# Tuning an antibody Fv against a SpoVG family protein

The surface this antibody covers is a short stretch of helix, the loop leading into it and some neighboring strands, with hydrophobic patches set among charged side chains. It belongs to a SpoVG family protein from an unclassified Eubacterium. Every structure and outcome here is computed, and none has been measured experimentally.

Target: MNISCEPRNIRILSSNGNRLATASITIDGAFVVRNLSLMNGSKGMFVNMPQQKGVDDKGNTKYYDIAFPLTAELRTAISEAVIGAYKERLKELQTNAAHDDTHSEANTSAEDYEEDDVNERF

Starting design: VH: QVQLQQSGAELVRAGSSVKMSCKASGYDFTYTFMNWVKQRPGQGLEWIGYILPEIGFVSYNEKFKGKTTLTVDRSSSTAYMQLRSLTSEDAAVYFCARSSGGGSRYGFLYMDSWGQGTTLTVSS VL: DIQMTQTTSSLSASLGDRVTISCRASQDIHKFLNWYQQKPDGTVKLLIYYADDLESGVPSRFSGSGSGTDYSLTISNLEHEDIATYFCQQSFSHTYTFGGGTKLEIK

Structure prediction before any mutation:
């Protein structure tokens, strides 16, 4: 199973919080998943799956993954692809800035998401 | 408080089938994976597979494909495991164990609550 | 399948000792390594997940470490309640696998 993510599929966020970027990936050149989130956690960067806001059985707000890997191996492959593309995207932006080209970065505020509530995201 | 209550000990004739249960309480059963683990007397632990109750998806250890069937009844929050064509190799203690919920870097990748185990004895 | 090896099957130590139990994976498992304790009565509980994260309610004298293929569980200040068999388990691949277990006894 081939996971791809290119620097152009990374949208860097310059807002506050631990969400560094959003990403899109392609699976086997045949299936696109959008709205993955690159997070800056206390143990390093990690990738959250796209989520939908809903409510749990008790009426509390809960975020549900709408697409997710069933193995840690696949989750690792997705995370590495996104993080790799993010690092390449940063190099592209630094290179463009070093050449004094006028470069307009979009500053898009993303919705705040609860970070790392492992037992409630399924 | 999470609780996994397994059905009682079984004594079953070789060649027949058995179905054991694991009743869950204290958490959202529908969205949490349920694992099954085998332990033969005096031996280590062996993962059989898991089921996601939400959609009935089952992932089997290949060794147990064909031997086992995992099912759930969402209305009673109960997971079931059926073993078929029993032999002496199937005599063991069987545990149900839920995986912790996912959605971040850990996913559903560790078994944080275990049932008390069901002992299966196979008679010839 | 990823093979998990606990080379020490049995270990004897004194109260108050510090013990280390080793676990080796046949390939890189990216810290998707858990530790379980099975008491003599057969009950099983999670101690450590993701190589070094302590499960809620587990005494802080338990700790985990490692990365890649080499992992360990350390028990400091050994107590009578720590008499048990300790299993490592990888959850990186499709098929979860356990180490053979290390039985801990108190002299």

Numbering is sequential along each chain, not a standard antibody scheme. Antibody residues are labeled heavy or light, and unlabeled residues are the target's. Each round modifies the current lead, and only improvements carry forward.

## Round 1: heavy R to M at position 105, L to Y at position 109

Both sit in CDR-H3, where heavy R105 lies against K43 and F46, and heavy L109 against A72. The pair raises predicted affinity and becomes the current lead.

Methionine keeps F46 and removes a positive charge beside K43. Tyrosine spans T71, A72 and R75, hydrogen bonding to R75 and the P69 backbone. Either could explain the gain.

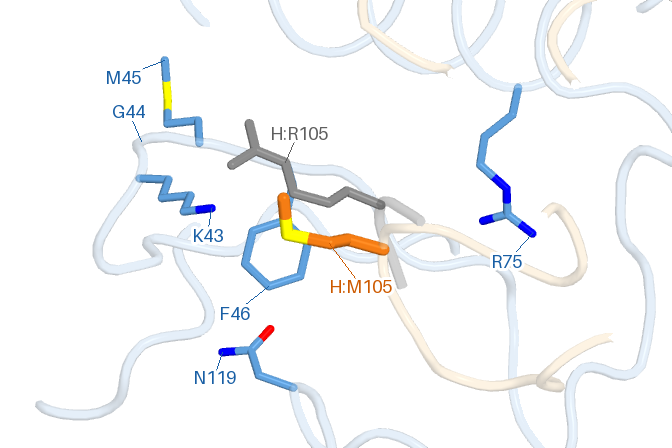
Heavy R to M at position 105 near K43 and F46, with the old side chain gray, the new orange and the target blue. The close-ups each come from a single predicted structure, whose polar contacts are dashed; the text counts only contacts that most of the models share.

## Round 2: heavy S to Q at position 99, Y to A at position 110

Neither CDR-H3 residue holds a steady target contact. By the model's reckoning, the variant binds about as well as the current lead.

The pose shifts, but neither replacement engages the target, which may explain the tolerance.

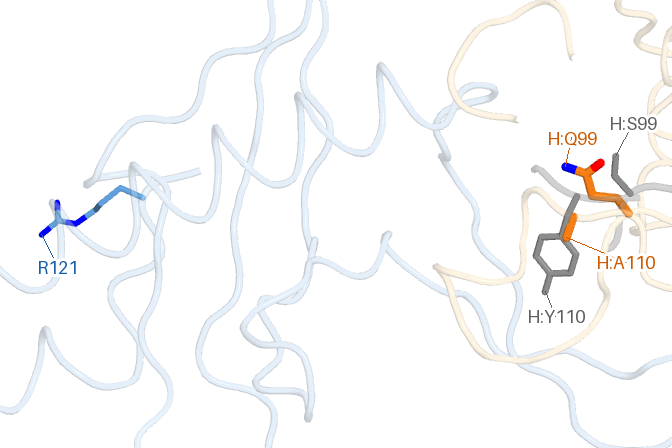
Heavy substitutions at positions 99 and 110, with R121.

## Round 3: heavy F to I at position 33, Y to F at position 106, Y to L at position 109

Heavy F33 in CDR-H1 covers F68 and L70, heavy Y106 grazes K43, and heavy Y109 spans the helix's start. With these substitutions, predicted engagement worsens.

In a shifted pose, phenylalanine finds R121 and F122, but isoleucine only brushes L70 and leucine keeps just A72. Losing aromatic coverage probably outweighs the additions.

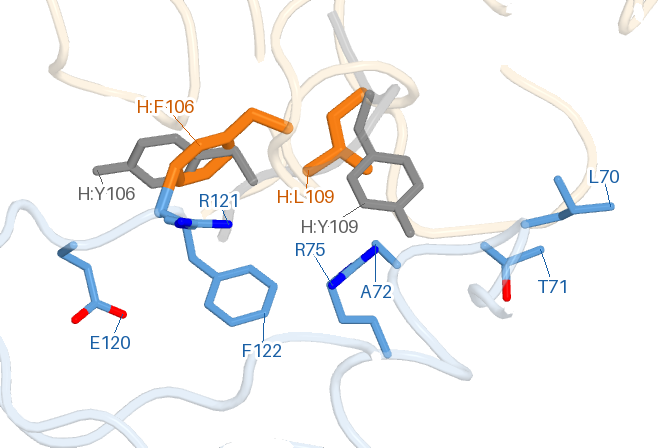
Heavy substitutions at positions 106 and 109, with A72, R75, R121 and F122.

## Round 4: heavy Y to R at position 109, light F to L at position 32

Heavy Y109 and light F32, in CDR-L1, both rest on A72. Predicted affinity falls sharply.

The pose moves. Arginine bonds to the P69 and L70 backbone but leaves the helix, and leucine scarcely reaches A72. Uncovering that small hydrophobic residue is probably costly.

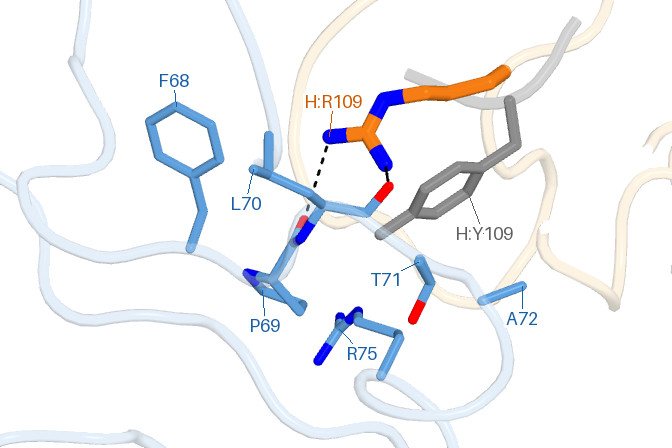
Heavy Y to R at position 109, with P69, L70 and R75.

## Round 5: heavy G to H at position 103, Y to Q at position 110

Neither residue has a lasting hold on the target. The model rates this binder roughly level with the current lead.

The replacements stay unengaged too. As the pose shifts, heavy L52 takes over F68 from heavy F33 and F108, perhaps compensating.

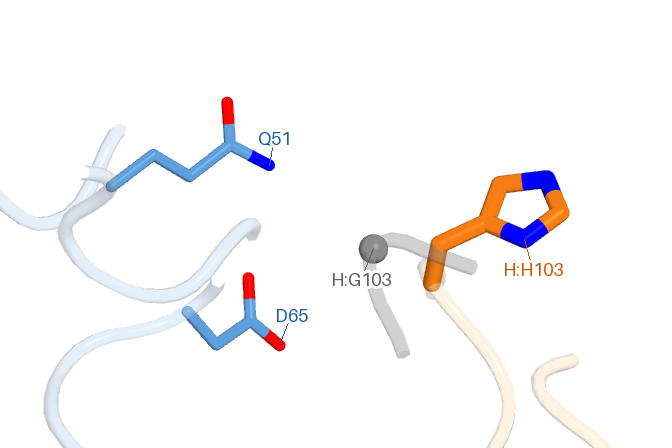
Heavy G to H at position 103, with Q51 and D65.

## Round 6: light H to K at position 30, F to Y at position 92

Light H30 in CDR-L1 leans on T76. Light F92 in CDR-L3 covers A72 and E73, bonding backbone to backbone with E73. With both substitutions, modeled engagement improves, giving a new lead.

Lysine keeps T76 and adds a salt bridge to E80, while tyrosine preserves the old contacts. The charge pair is the likelier cause, though it is not tested alone.

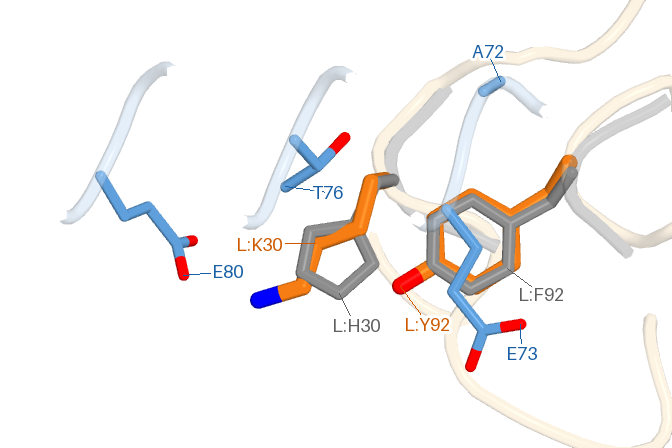
Light substitutions at positions 30 and 92, with E73, T76 and E80.

## Round 7: heavy Y to W at position 31, G to H at position 103; light Y to W at position 92

Heavy Y31 in CDR-H1 meets Y64, heavy G103 is free, and light Y92 covers A72 and E73. Expected affinity drops steeply.

Heavy W31 keeps Y64, and histidine skims Q51 and D65. Light W92 extends to T76, possibly crowding light K30, whose E80 salt bridge disappears. Heavy Y50 also loses its bond to the L70 backbone.

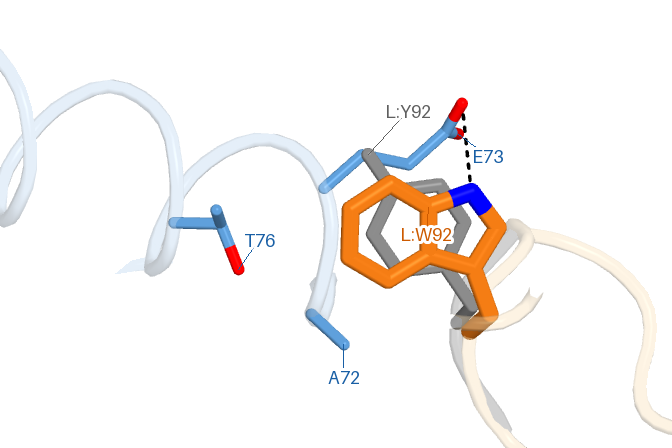
Light Y to W at position 92, with A72, E73 and T76.

## Round 8: heavy L to N at position 52, Y to Q at position 106

Heavy L52 in CDR-H2 brushes F68, and heavy Y106 grazes K43. The model makes this a much weaker binder.

Asparagine still brushes F68, glutamine contacts nothing steadily, and heavy Y109 loses a bond to the T71 backbone. These small changes do not explain so large a drop.

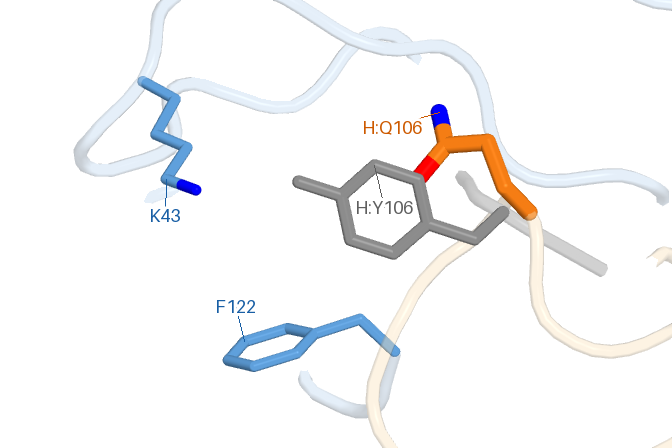
Heavy Y to Q at position 106, with K43 and F122.

## Round 9: heavy Y to I at position 109; light S to A at position 91, Y to S at position 92

All three gather around A72, light S91 only loosely. With them replaced, predicted engagement is far worse.

No reliable binding arrangement emerges, so new contacts cannot be read. Removing both rings plausibly strips the grip on the helix.

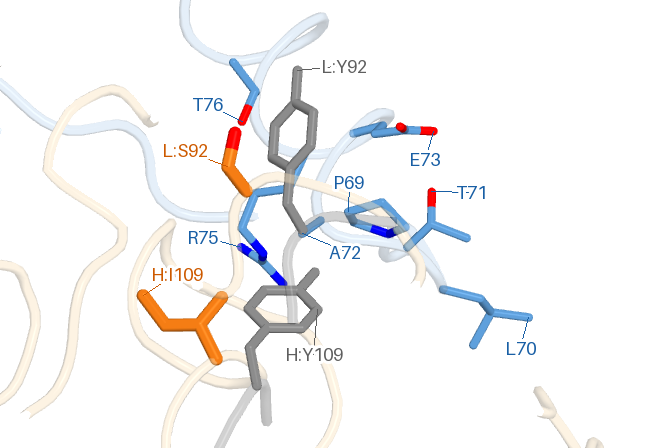
Substitutions at heavy 109 and light 92, with A72, E73 and R75.

## Round 10: heavy G to N at position 101; light F to W at position 32, H to S at position 94

Heavy G101 is unengaged, light F32 rests on A72, and light H94 skims T71. Predicted affinity rises, and all three substitutions carry forward.

Tryptophan covers A72 and R75 and hydrogen bonds to T76, something phenylalanine's ring cannot do. It probably contributes most, since asparagine only grazes K62 and serine T71.

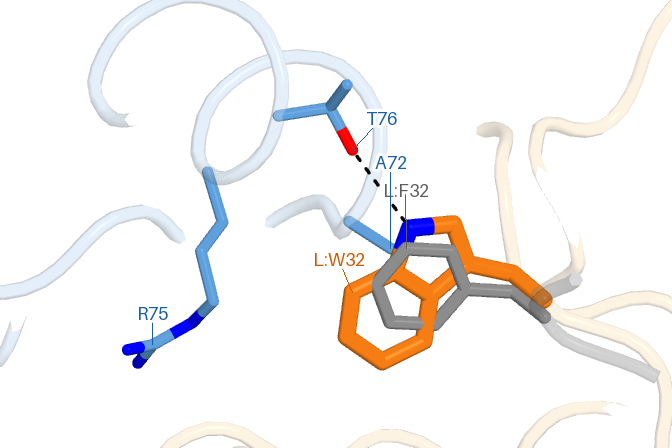
Light F to W at position 32, with A72, R75 and T76.

## Round 11: heavy Y to F at position 31, Y to F at position 109

Heavy Y31 meets Y64, while heavy Y109 covers the helix's start and bonds to P69, T71 and R75. By the model's reckoning, binding is about unchanged.

Heavy F31 keeps Y64. Heavy F109 loses the hydrogen bonds but covers L70, T71, A72 and R75, suggesting the ring matters more than the hydroxyl. A new heavy G103 backbone bond to Q51 may also compensate.

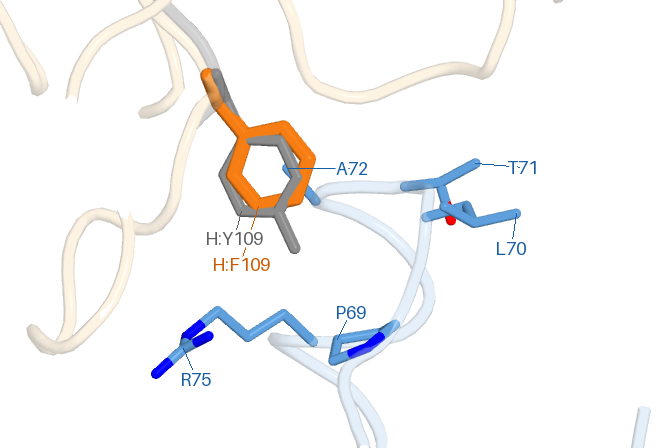
Heavy Y to F at position 109, with L70, T71, A72 and R75.

## Round 12: heavy N to T at position 101, G to D at position 103

Heavy N101 grazes K62, and heavy G103 skims Q51 and D65. With both replaced, modeled engagement is much the same.

Threonine has no steady partner, aspartate makes only glancing contacts, and heavy D28 loses its bond to Y64. These positions appear peripheral.

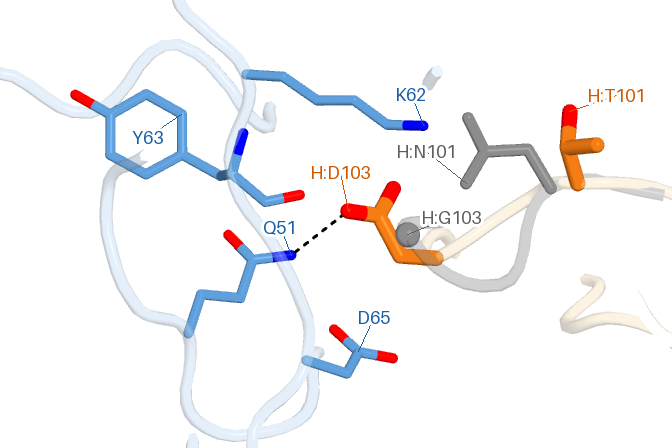
Heavy substitutions at positions 101 and 103, with Q51, K62 and D65.

## Round 13: heavy G to Y at position 102, Y to K at position 109

Heavy G102 brushes D65, and heavy Y109 reaches from P69 to R75. The pair lowers predicted affinity.

The new tyrosine finds no partner. Lysine touches T71 and A72 and bonds to the L70 backbone, but loses R75. A flexible cation probably suits that arginine less than a ring does.

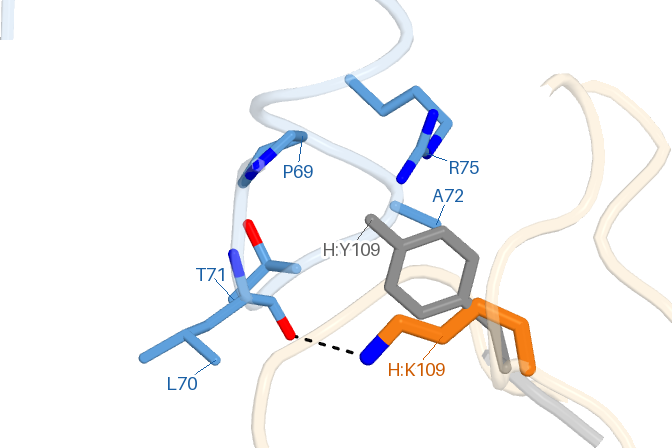
Heavy Y to K at position 109, with L70, A72 and R75.

## Round 14: heavy Y to L at position 50, G to I at position 107

Heavy Y50 in CDR-H2 bonds to the L70 backbone, and heavy G107 skims R75. The model rates the variant on a par with the current lead.

Leucine loses the bond, isoleucine brushes F68 and R75, and heavy L52 again takes over F68. That bond seems dispensable in this combination.

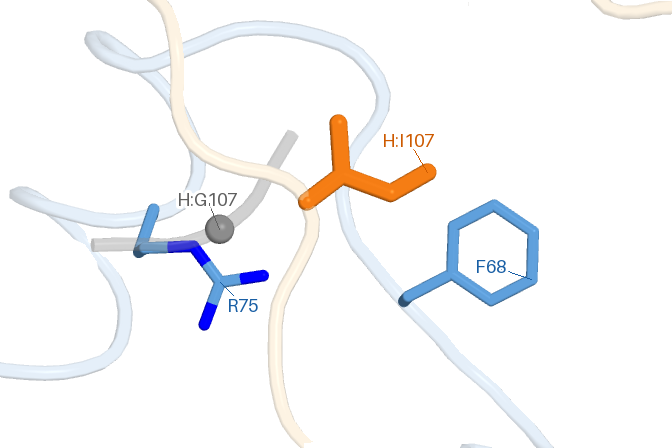
Heavy G to I at position 107, with F68 and R75.

## Round 15: light W to F at position 32, D to G at position 52

Light W32 contacts A72, R75 and T76, while light D52 in CDR-L2 forms a salt bridge with K43. With these substitutions, expected engagement worsens.

Phenylalanine retains only A72, and glycine gives up the salt bridge. Either loss could be responsible.

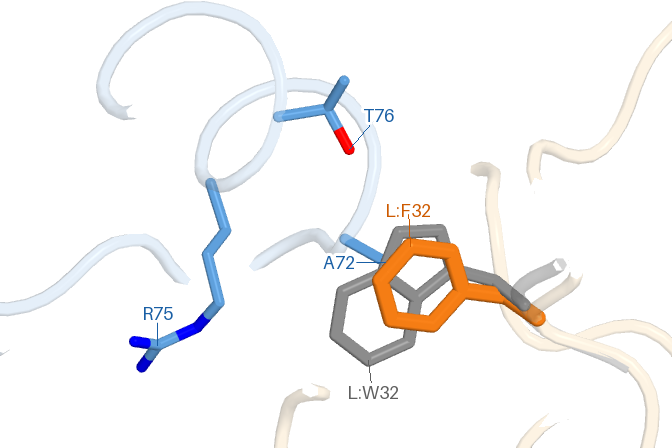
Light W to F at position 32, with A72, R75 and T76.

## Round 16: heavy Y to W at position 31, G to V at position 107; light S to D at position 91

Heavy Y31 meets Y64, heavy G107 skims R75, and light S91 grazes A72. Predicted affinity is essentially unmoved.

Tryptophan keeps Y64 and aspartate stays marginal. In a shifted pose, valine meets F68 and its backbone bonds to D65 and R75, but heavy M105 leaves F46. Gains and losses apparently cancel.

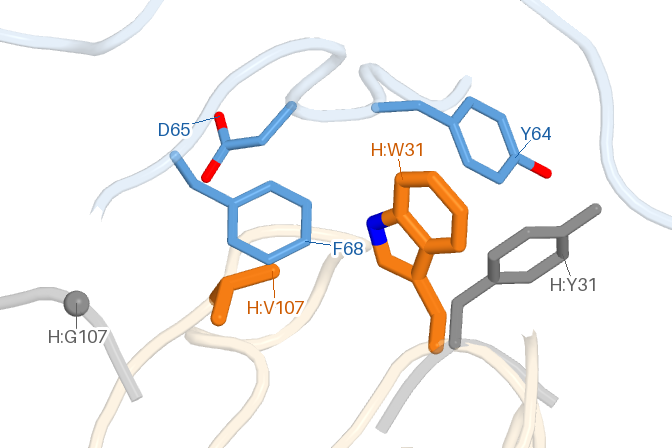
Heavy substitutions at positions 31 and 107, with Y64, D65 and F68 and the old binder overlaid on the new pose.

## What this target wants

The best design is the round 10 lead, predicted to bind far better than the start, with a confidently modeled interface.

Final design: VH: QVQLQQSGAELVRAGSSVKMSCKASGYDFTYTFMNWVKQRPGQGLEWIGYILPEIGFVSYNEKFKGKTTLTVDRSSSTAYMQLRSLTSEDAAVYFCARSSNGGSMYGFYYMDSWGQGTTLTVSS VL: DIQMTQTTSSLSASLGDRVTISCRASQDIKKWLNWYQQKPDGTVKLLIYYADDLESGVPSRFSGSGSGTDYSLTISNLEHEDIATYFCQQSYSSTYTFGGGTKLEIK

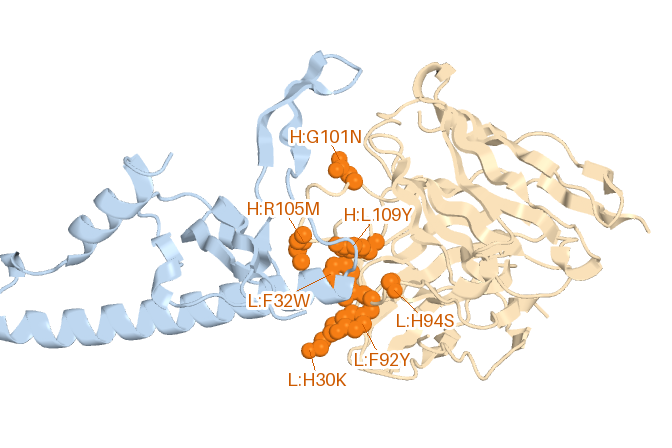
The final complex, with the target pale blue, the binder pale orange and changed side chains as orange spheres.

The predictions favor aromatic rings around A72: tyrosine or phenylalanine at heavy 109, tryptophan at light 32, and tyrosine or phenylalanine at light 92. Complementary charges flank them, with light K30 facing E80 and light D52 and D53 facing K43. Heavy F33, F57 and F108 cover the hydrophobic F68 and L70 patch, heavy M105 meets F46, and Y64 accepts any of the three aromatics tried at heavy 31.

Although substitutions always come in groups, the predictions argue against aliphatic or positively charged residues at heavy 109, smaller rings or leucine at light 32, tryptophan or serine at light 92, and making heavy 52 and 106 polar together. Heavy 99, 101, 103 and 110 appear to leave room for variation.